Student: The target is the Flavobacterium heat shock protein HslJ: MSGDKLPYSVRIEIVKEGQSIKLSGCGNYITDFRLHDIWVLEKLNGEIVTSENFARELPNLEINSISNTFMGFAGCNRMNGTIFFEKGLLRFTDVVTTKMACGENNKEVVFLKTLQSTTHYKVENLRLTLTNSSGNKLVFKKVD

The starting nanobody, numbered sequentially along its chain, is: EVQLVESGGGLVQAGGSLRLSCVASGIGQLTSYMAWYRQPPGNERDWVATIFLSRTRYADSVKGRFTVSRDNAKNTLYLQMNSLEPEDTATYYCWDKFRNIWGQGTLVTVSS

Predicted complex (target, then binder):
């Protein structure tokens, strides 16, 4: 066990040659490493978005699955914070943004609200989909 | 209106080092996708380095010698150039990909 206390008990049963071997110890959830990438917003709540929907650039998101942090742009303002990954659920926490005035007809506020309420994710076909409990979605495309 | 302004160019001896800076004017911020290009005298503009958020890429000719970075608190893009060679003599430009704007350039001359 590391110098930091691991918060979960883990039990593993391995069946080998008809014998059951039970192991126990401590553990922590490891963040899905497929998230470790740069993602650019493609859709917001079912609508394809373009740079005209945001004051500066399409929202983008870099996730570091090792440090459990994220950074990026919300369309006008910089953003950064922490991710929390547990039992296959993903949350964006401690979200900090710069506070530039960005005009009235941009989707930054809706983007940030949806991001901060995210509970579920899916990585499929070079896309990251983030979903909240209300069914609101962000769809990002992988950068490469 | 946003303009990019490069600085830090000058005359340096081969083997020397130089750090270029690029800032956005006014209330604008650099976007997440920035690059450095250079134009040697009498030649076309060549790609040097790119930074997208924390991801960096380099042209083969500068890899290991040049480092691109940014300081978000200062809203500044940097190019650290080490082990300079006469072939690095060029006007250096920063480029903001998402705005598609260029700076005016800063001249670097590397003498042998």
């Amino acid at each position: 066990m590391s110098g930091d206390k691991l918060p979960y008990s883990v039990r593993i049963e391995i069946v080998k040659e008809g014998q059951s071997i039970k192991l126990s110890g401590c553990g922590n959830y490891i963040t899905d490493f497929r998230l470790h990438d740069i993602w650019v917003l493609e859709k917001l709540n079912g609508e394809i978005v373009t740079s005209e929907n945001f004051a500066r650039e399409l929202p983008n998101l870099e996730i570091n699955s090792i440090s459990n942090t994220f950074m990026g742009f919300a369309g006008c303002n910089r953003m950064n914070g922490t991710i929390f990954f547990e039992k296959g659920l993903l949350r964006f926490t401690d979200v900090v943004t710069t506070k530039m005035a960005c005009g009235e007809n941009n989707k930054e506020v809706v983007f940030l609200k949806t991001l901060q309420s995210t509970t579920h994710y899916k990585v499929e076909n070079l896309r990251l989909t983030l979903t909240n409990s209300s069914g609101n979605k962000l769809v990002f495309k992988k950068v490469d | 209106e946003v303009q990019l302004v490069e600085s830090g160019g000058g005359l340096v001896q081969a083997g020397g080092s130089l750090r270029l800076s690029c800032v956005a004017s006014g209330i604008g911020q650099l976007t997440s996708y920035m690059a450095w290009y250079r134009q040697p005298p009498g030649n076309e503009r060549d790609w040097v380095a790119t930074i997208f958020l924390s991801r960096t890429r380099y042209a083969d000719s500068v890899k290991g010698r040049f480092t691109v970075s940014r300081d978000n608190a200062k809203n500044t893009l940097y190019l650290q150039m080490n082990s300079l060679e006469p072939e690095d003599t060029a006007t250096y430009y920063c480029w903001d990909k998402f705005r598609n704007i260029w700076g005016q350039g800063t001249l670097v001359t590397v003498s042998s």

Tutor: Every structure and binding effect discussed here is computed rather than measured.

Student: What does p.Ser32Arg do in the first round?

Tutor: Predicted affinity decreases sharply. The binder's Ser32, in CDR1, hydrogen-bonds to target Glu57 and Asn60 and rests against Phe73, while its backbone also bonds to Glu57. With arginine, no reliable binding arrangement emerges. A positive charge might seem to suit the glutamate, but the long side chain probably cannot fit where serine does.

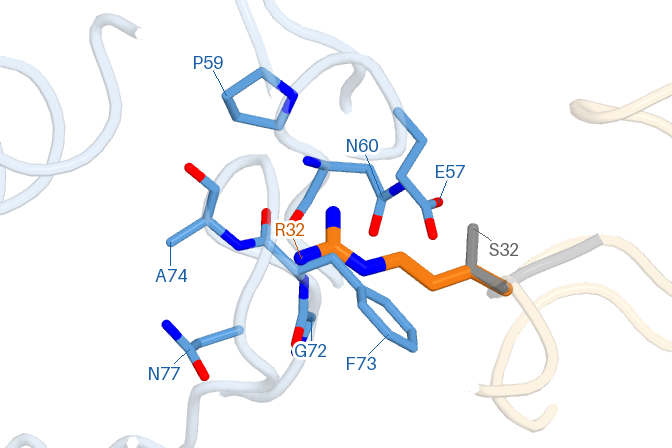
The p.Ser32Arg site near target Glu57, Asn60 and Phe73, with the old side chain gray, the new one orange and target residues blue. The close-ups each come from a single predicted structure, whose polar contacts are dashed; a bond that most other predictions lack is treated as absent in the text.

Student: How about p.Leu30Val, also in CDR1?

Tutor: It is predicted to be tolerated, with no real change. Leucine only grazes target Arg56, Phe73 and Arg78, and the shorter valine makes no lasting contact, so there seems to be little packing to lose. The starting design remains the parent sequence.

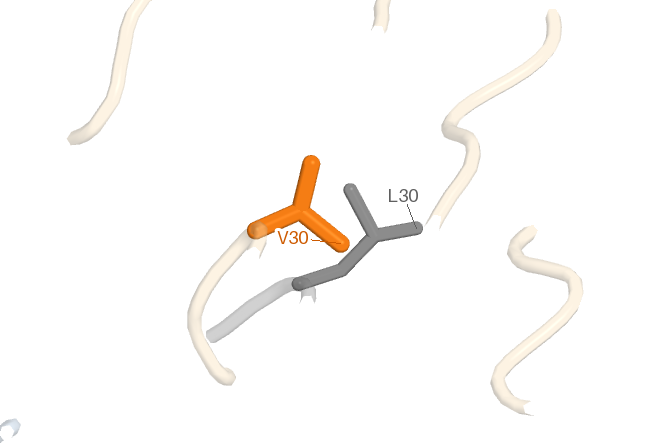
The p.Leu30Val site, with no target residue near enough to be drawn.

Student: What happens with p.Arg55Ile in CDR2?

Tutor: That variant is a much poorer predicted binder. The binder's Arg55 forms a salt bridge with target Asp37, lies against Ile38 and hydrogen-bonds to the backbone of Val143. Isoleucine is hydrophobic enough for packing but offers neither a charge nor a side-chain hydrogen bond, which may be why the variant cannot be placed with confidence.

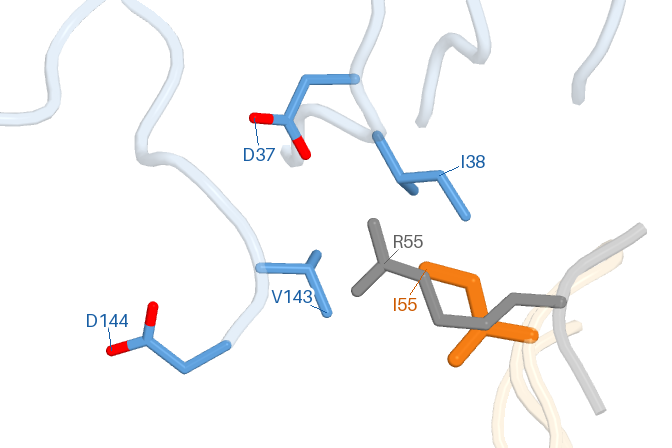
The p.Arg55Ile site with target Asp37, Ile38, Val143 and Asp144.

Student: And p.Phe98Tyr in CDR3?

Tutor: It comes out ahead in the prediction and becomes the parent sequence. Either ring packs against target Glu57, so the contacts do not explain the gain. Tyrosine's hydroxyl may suit these polar surroundings, though no new hydrogen bond appears.

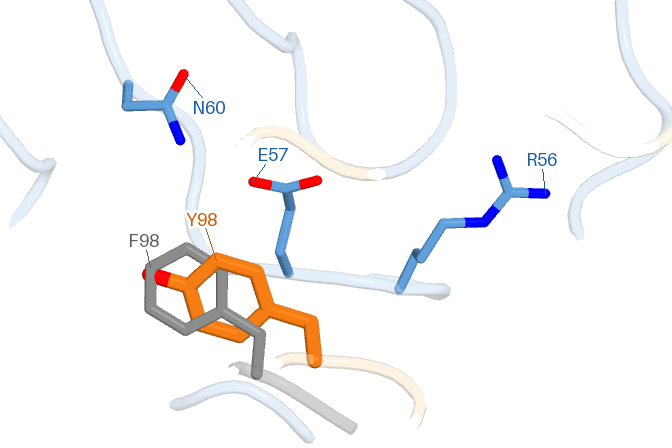
The p.Phe98Tyr site with target Arg56, Glu57 and Asn60.

Student: What does p.Leu53Tyr do in CDR2?

Tutor: The calculation strongly disfavors it. The binder's Leu53 nestles among target Ile38, Asn60, Glu62, Met71, Gly72 and Phe73, whereas the tyrosine variant finds no dependable fit. The likely reason is that this spot accommodates a branched aliphatic side chain better than a long, flat ring.

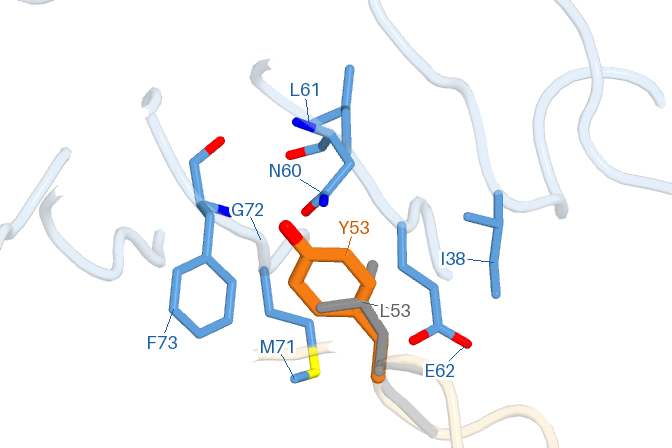
The p.Leu53Tyr site with target Ile38, Asn60, Glu62, Met71, Gly72 and Phe73.

Student: How does p.Arg57Lys fare in the same loop?

Tutor: Predicted affinity is essentially unchanged, and the parent sequence keeps arginine. The binder's Arg57 has no persistent contact here, and lysine just brushes target Asp144. The replacement preserves a flexible, positive side chain at the edge of the interface, so it presumably disturbs little.

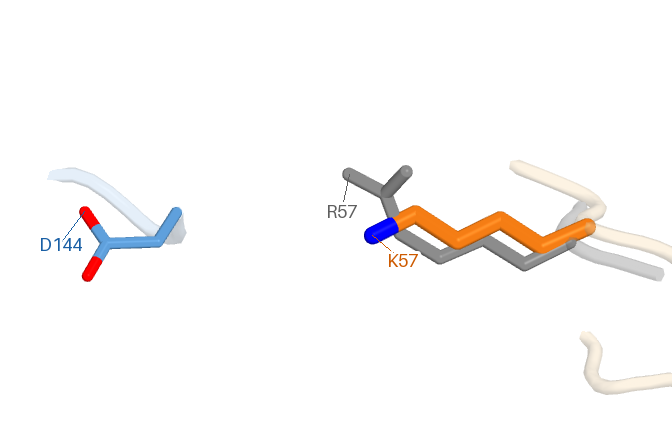
The p.Arg57Lys site with target Asp144.

Student: What about p.Ser32Tyr?

Tutor: It comes out far behind in the prediction. Serine's hydrogen bonds to target Glu57 and Asn60 and its contact with Phe73 give way to a complex with no trustworthy arrangement. Tyrosine has a hydroxyl too, but carries it much farther from the backbone. As with arginine, bulk is a plausible problem.

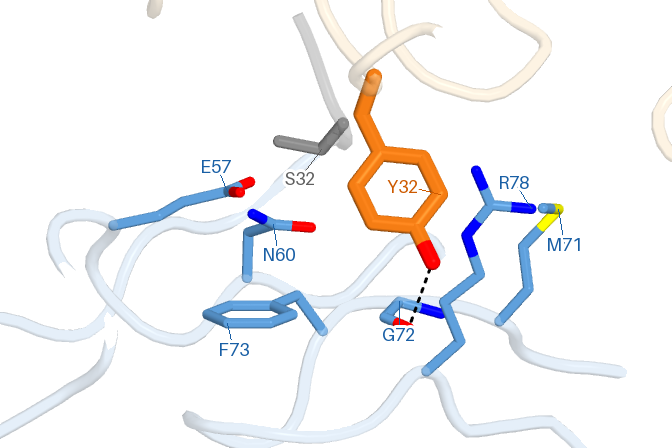
The p.Ser32Tyr site with target Glu57, Asn60, Phe73 and Arg78.

Student: And p.Phe52Tyr in CDR2?

Tutor: Predicted affinity increases, so Tyr52 joins Tyr98 in the parent sequence. Before and after, the ring lies against target Ile38 and Val143, hydrophobic partners that suit an aromatic face. Tyrosine preserves that packing while adding a polar tip, but no new contact accounts for the benefit.

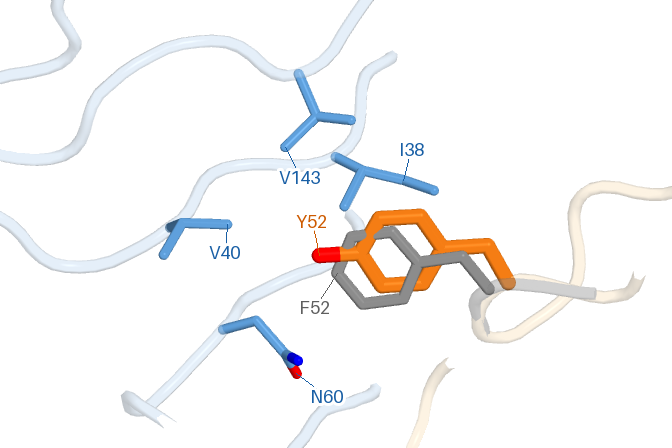
The p.Phe52Tyr site with target Ile38, Val40, Asn60 and Val143.

Student: What is the result of p.Ser32Gly?

Tutor: It is predicted to be severely damaging. In the current parent sequence, Ser32 hydrogen-bonds to target Glu57, Asn60 and Arg78. With glycine, the binder sits differently on the target, and the backbone at this position bonds to Glu62 instead of Glu57. Bulk cannot be the trouble here. Taken together, arginine, tyrosine and glycine suggest that the position needs both small size and a hydroxyl close to the backbone.

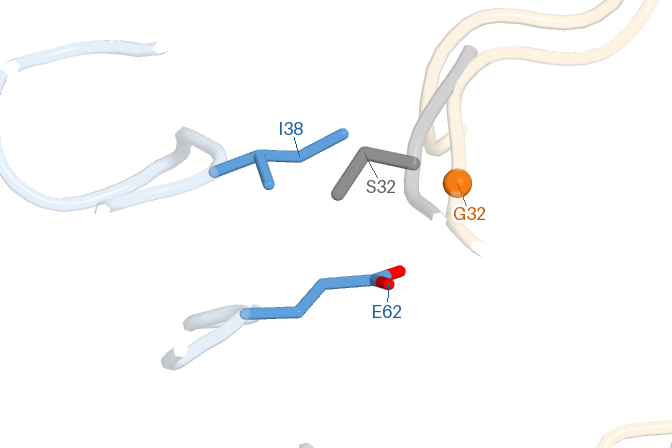
The p.Ser32Gly site with target Ile38 and Glu62.

Student: What does p.Leu30Lys do?

Tutor: Predicted affinity falls steeply. The backbone of the binder's Leu30 now hydrogen-bonds to target Arg78, and with lysine the binder has no convincing placement. Lysine could in principle make the same backbone bond, but it brings a positive charge near that arginine. Repulsion is one possible cause, consistent with the uncharged valine being tolerated earlier.

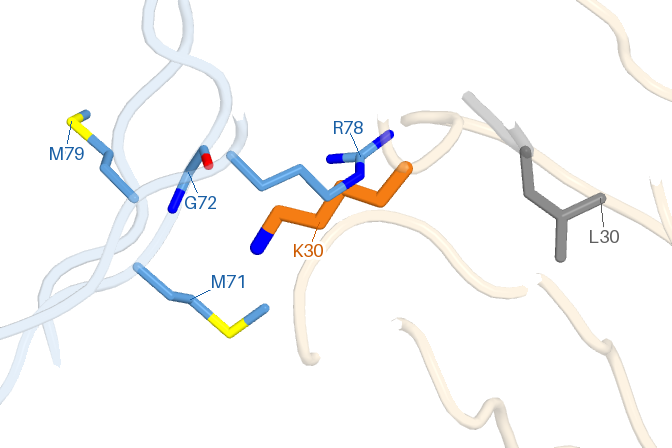
The p.Leu30Lys site with target Met71, Gly72, Arg78 and Met79.

Student: How about p.Arg57Tyr?

Tutor: The variant is heavily disfavored by the calculation. In this parent sequence, the binder's Arg57 hydrogen-bonds to the backbone of target Asp144, which tyrosine only skims. Its neighbors change too: Arg55 gains a bond to the target's Val143 backbone, but Tyr52 loses its packing on Ile38 and Leu53 its packing on Glu62. Since lysine was tolerated, a flexible positive side chain may help keep CDR2 seated beside this acidic residue.

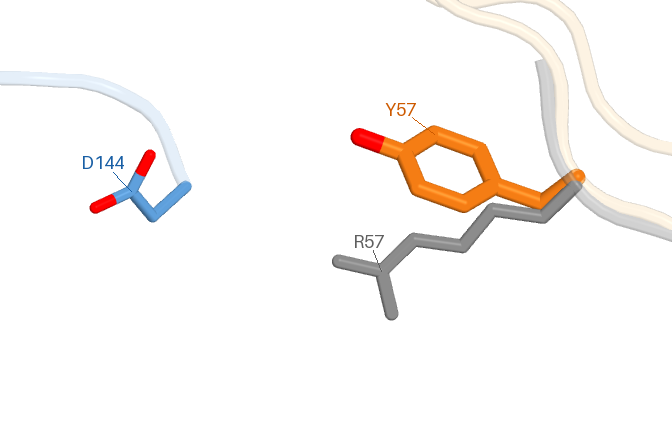
The p.Arg57Tyr site with target Asp144.

Student: What happens with p.Leu53Pro?

Tutor: It is a far poorer predicted binder. Leucine fits against target Ile38, Asn60, Glu62 and Met71, while proline leaves the docking unresolved. Proline has less reach and restricts the backbone, so it may both underfill the site and distort the loop.

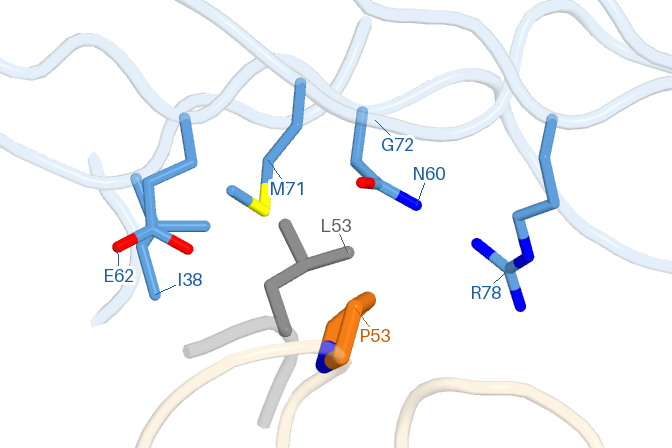
The p.Leu53Pro site with target Ile38, Asn60, Glu62 and Met71.

Student: And p.Leu53Phe?

Tutor: In the prediction it comes out behind by a wide margin. The same leucine contacts are at stake, and again no credible complex results. Phenylalanine is hydrophobic and lacks tyrosine's hydroxyl, so that hydroxyl alone is unlikely to explain the earlier loss. Leucine's shape seems to matter as well as its hydrophobicity.

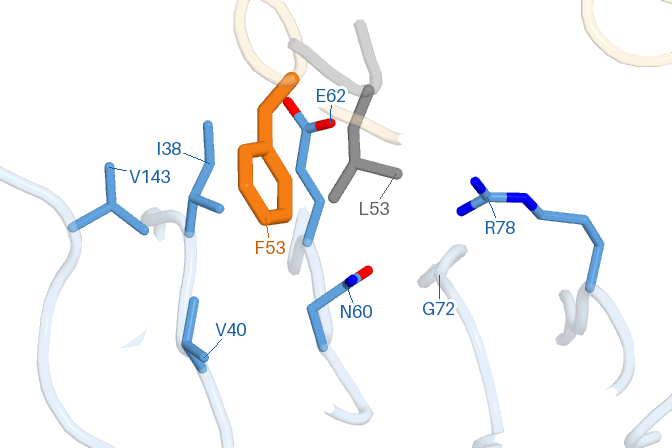
The p.Leu53Phe site with target Ile38, Asn60, Glu62 and Gly72.

Student: How does p.Thr31Ser fare in CDR1?

Tutor: It is predicted to be advantageous, and Ser31 enters the parent sequence. Threonine makes only glancing contact with target Glu57 and Arg78, and serine only with Glu57. Dropping a methyl group might let the loop settle more easily, but such faint contacts do not establish a cause.

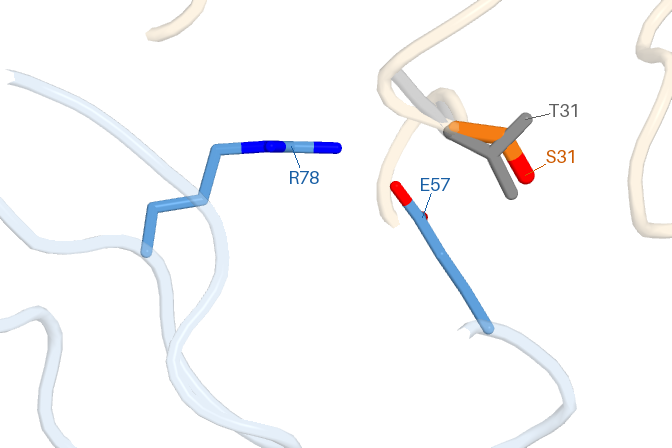
The p.Thr31Ser site with target Glu57 and Arg78.

Student: What does p.Leu53Tyr do in this parent sequence?

Tutor: Once more, predicted affinity decreases greatly. Leu53 here packs against target Asn60, Glu62 and Gly72, and tyrosine again yields no reliable arrangement. The replacements adopted at binder positions 31 and 52 apparently have not made the site hospitable to a ring, so leucine stays.

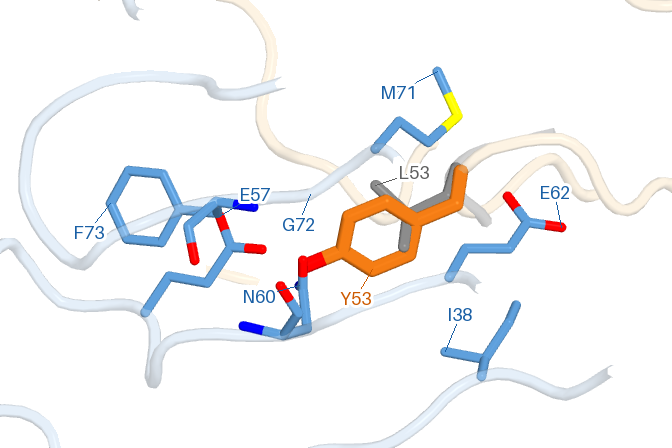
The p.Leu53Tyr site with target Asn60, Glu62, Met71 and Gly72.

Student: Which design is best overall?

Tutor: The one carrying p.Thr31Ser+p.Phe52Tyr+p.Phe98Tyr, a much better predicted binder than the start, with a confidently modelled interface. Its sequence is: EVQLVESGGGLVQAGGSLRLSCVASGIGQLSSYMAWYRQPPGNERDWVATIYLSRTRYADSVKGRFTVSRDNAKNTLYLQMNSLEPEDTATYYCWDKYRNIWGQGTLVTVSS

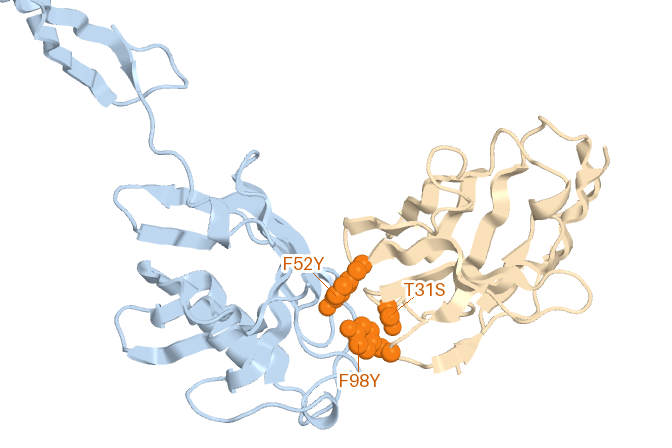
The whole final complex, with the target pale blue, the binder pale orange and the side chains that differ from the start as orange spheres.

Student: So what does this target want from a binder?

Tutor: The predictions favor an interface anchored by the binder's Ser32, Leu53 and Arg55. Position 32 suits a small hydroxyl side chain that bonds to target Glu57 and Asn60. Position 53 suits leucine, fitted against Asn60, Glu62 and Gly72. Position 55 suits arginine, which pairs with Asp37, packs on Ile38 and, in the final design, bonds to the Asp144 backbone. The binder's Ser54 also hydrogen-bonds to target Glu62, and its Gln29 lies against Arg78 and Met100, though neither was varied.

Around these anchors, the calculation favors small, conservative replacements: tyrosine at 52 against target Ile38 and Val143, tyrosine at 98 against target Glu57, and serine at 31. It accepts leucine or valine at binder position 30, and arginine or lysine at 57. It argues against bulky residues or glycine at 32, aromatic rings or proline at 53, isoleucine at 55, tyrosine at 57, and lysine at 30, close to the target's Arg78.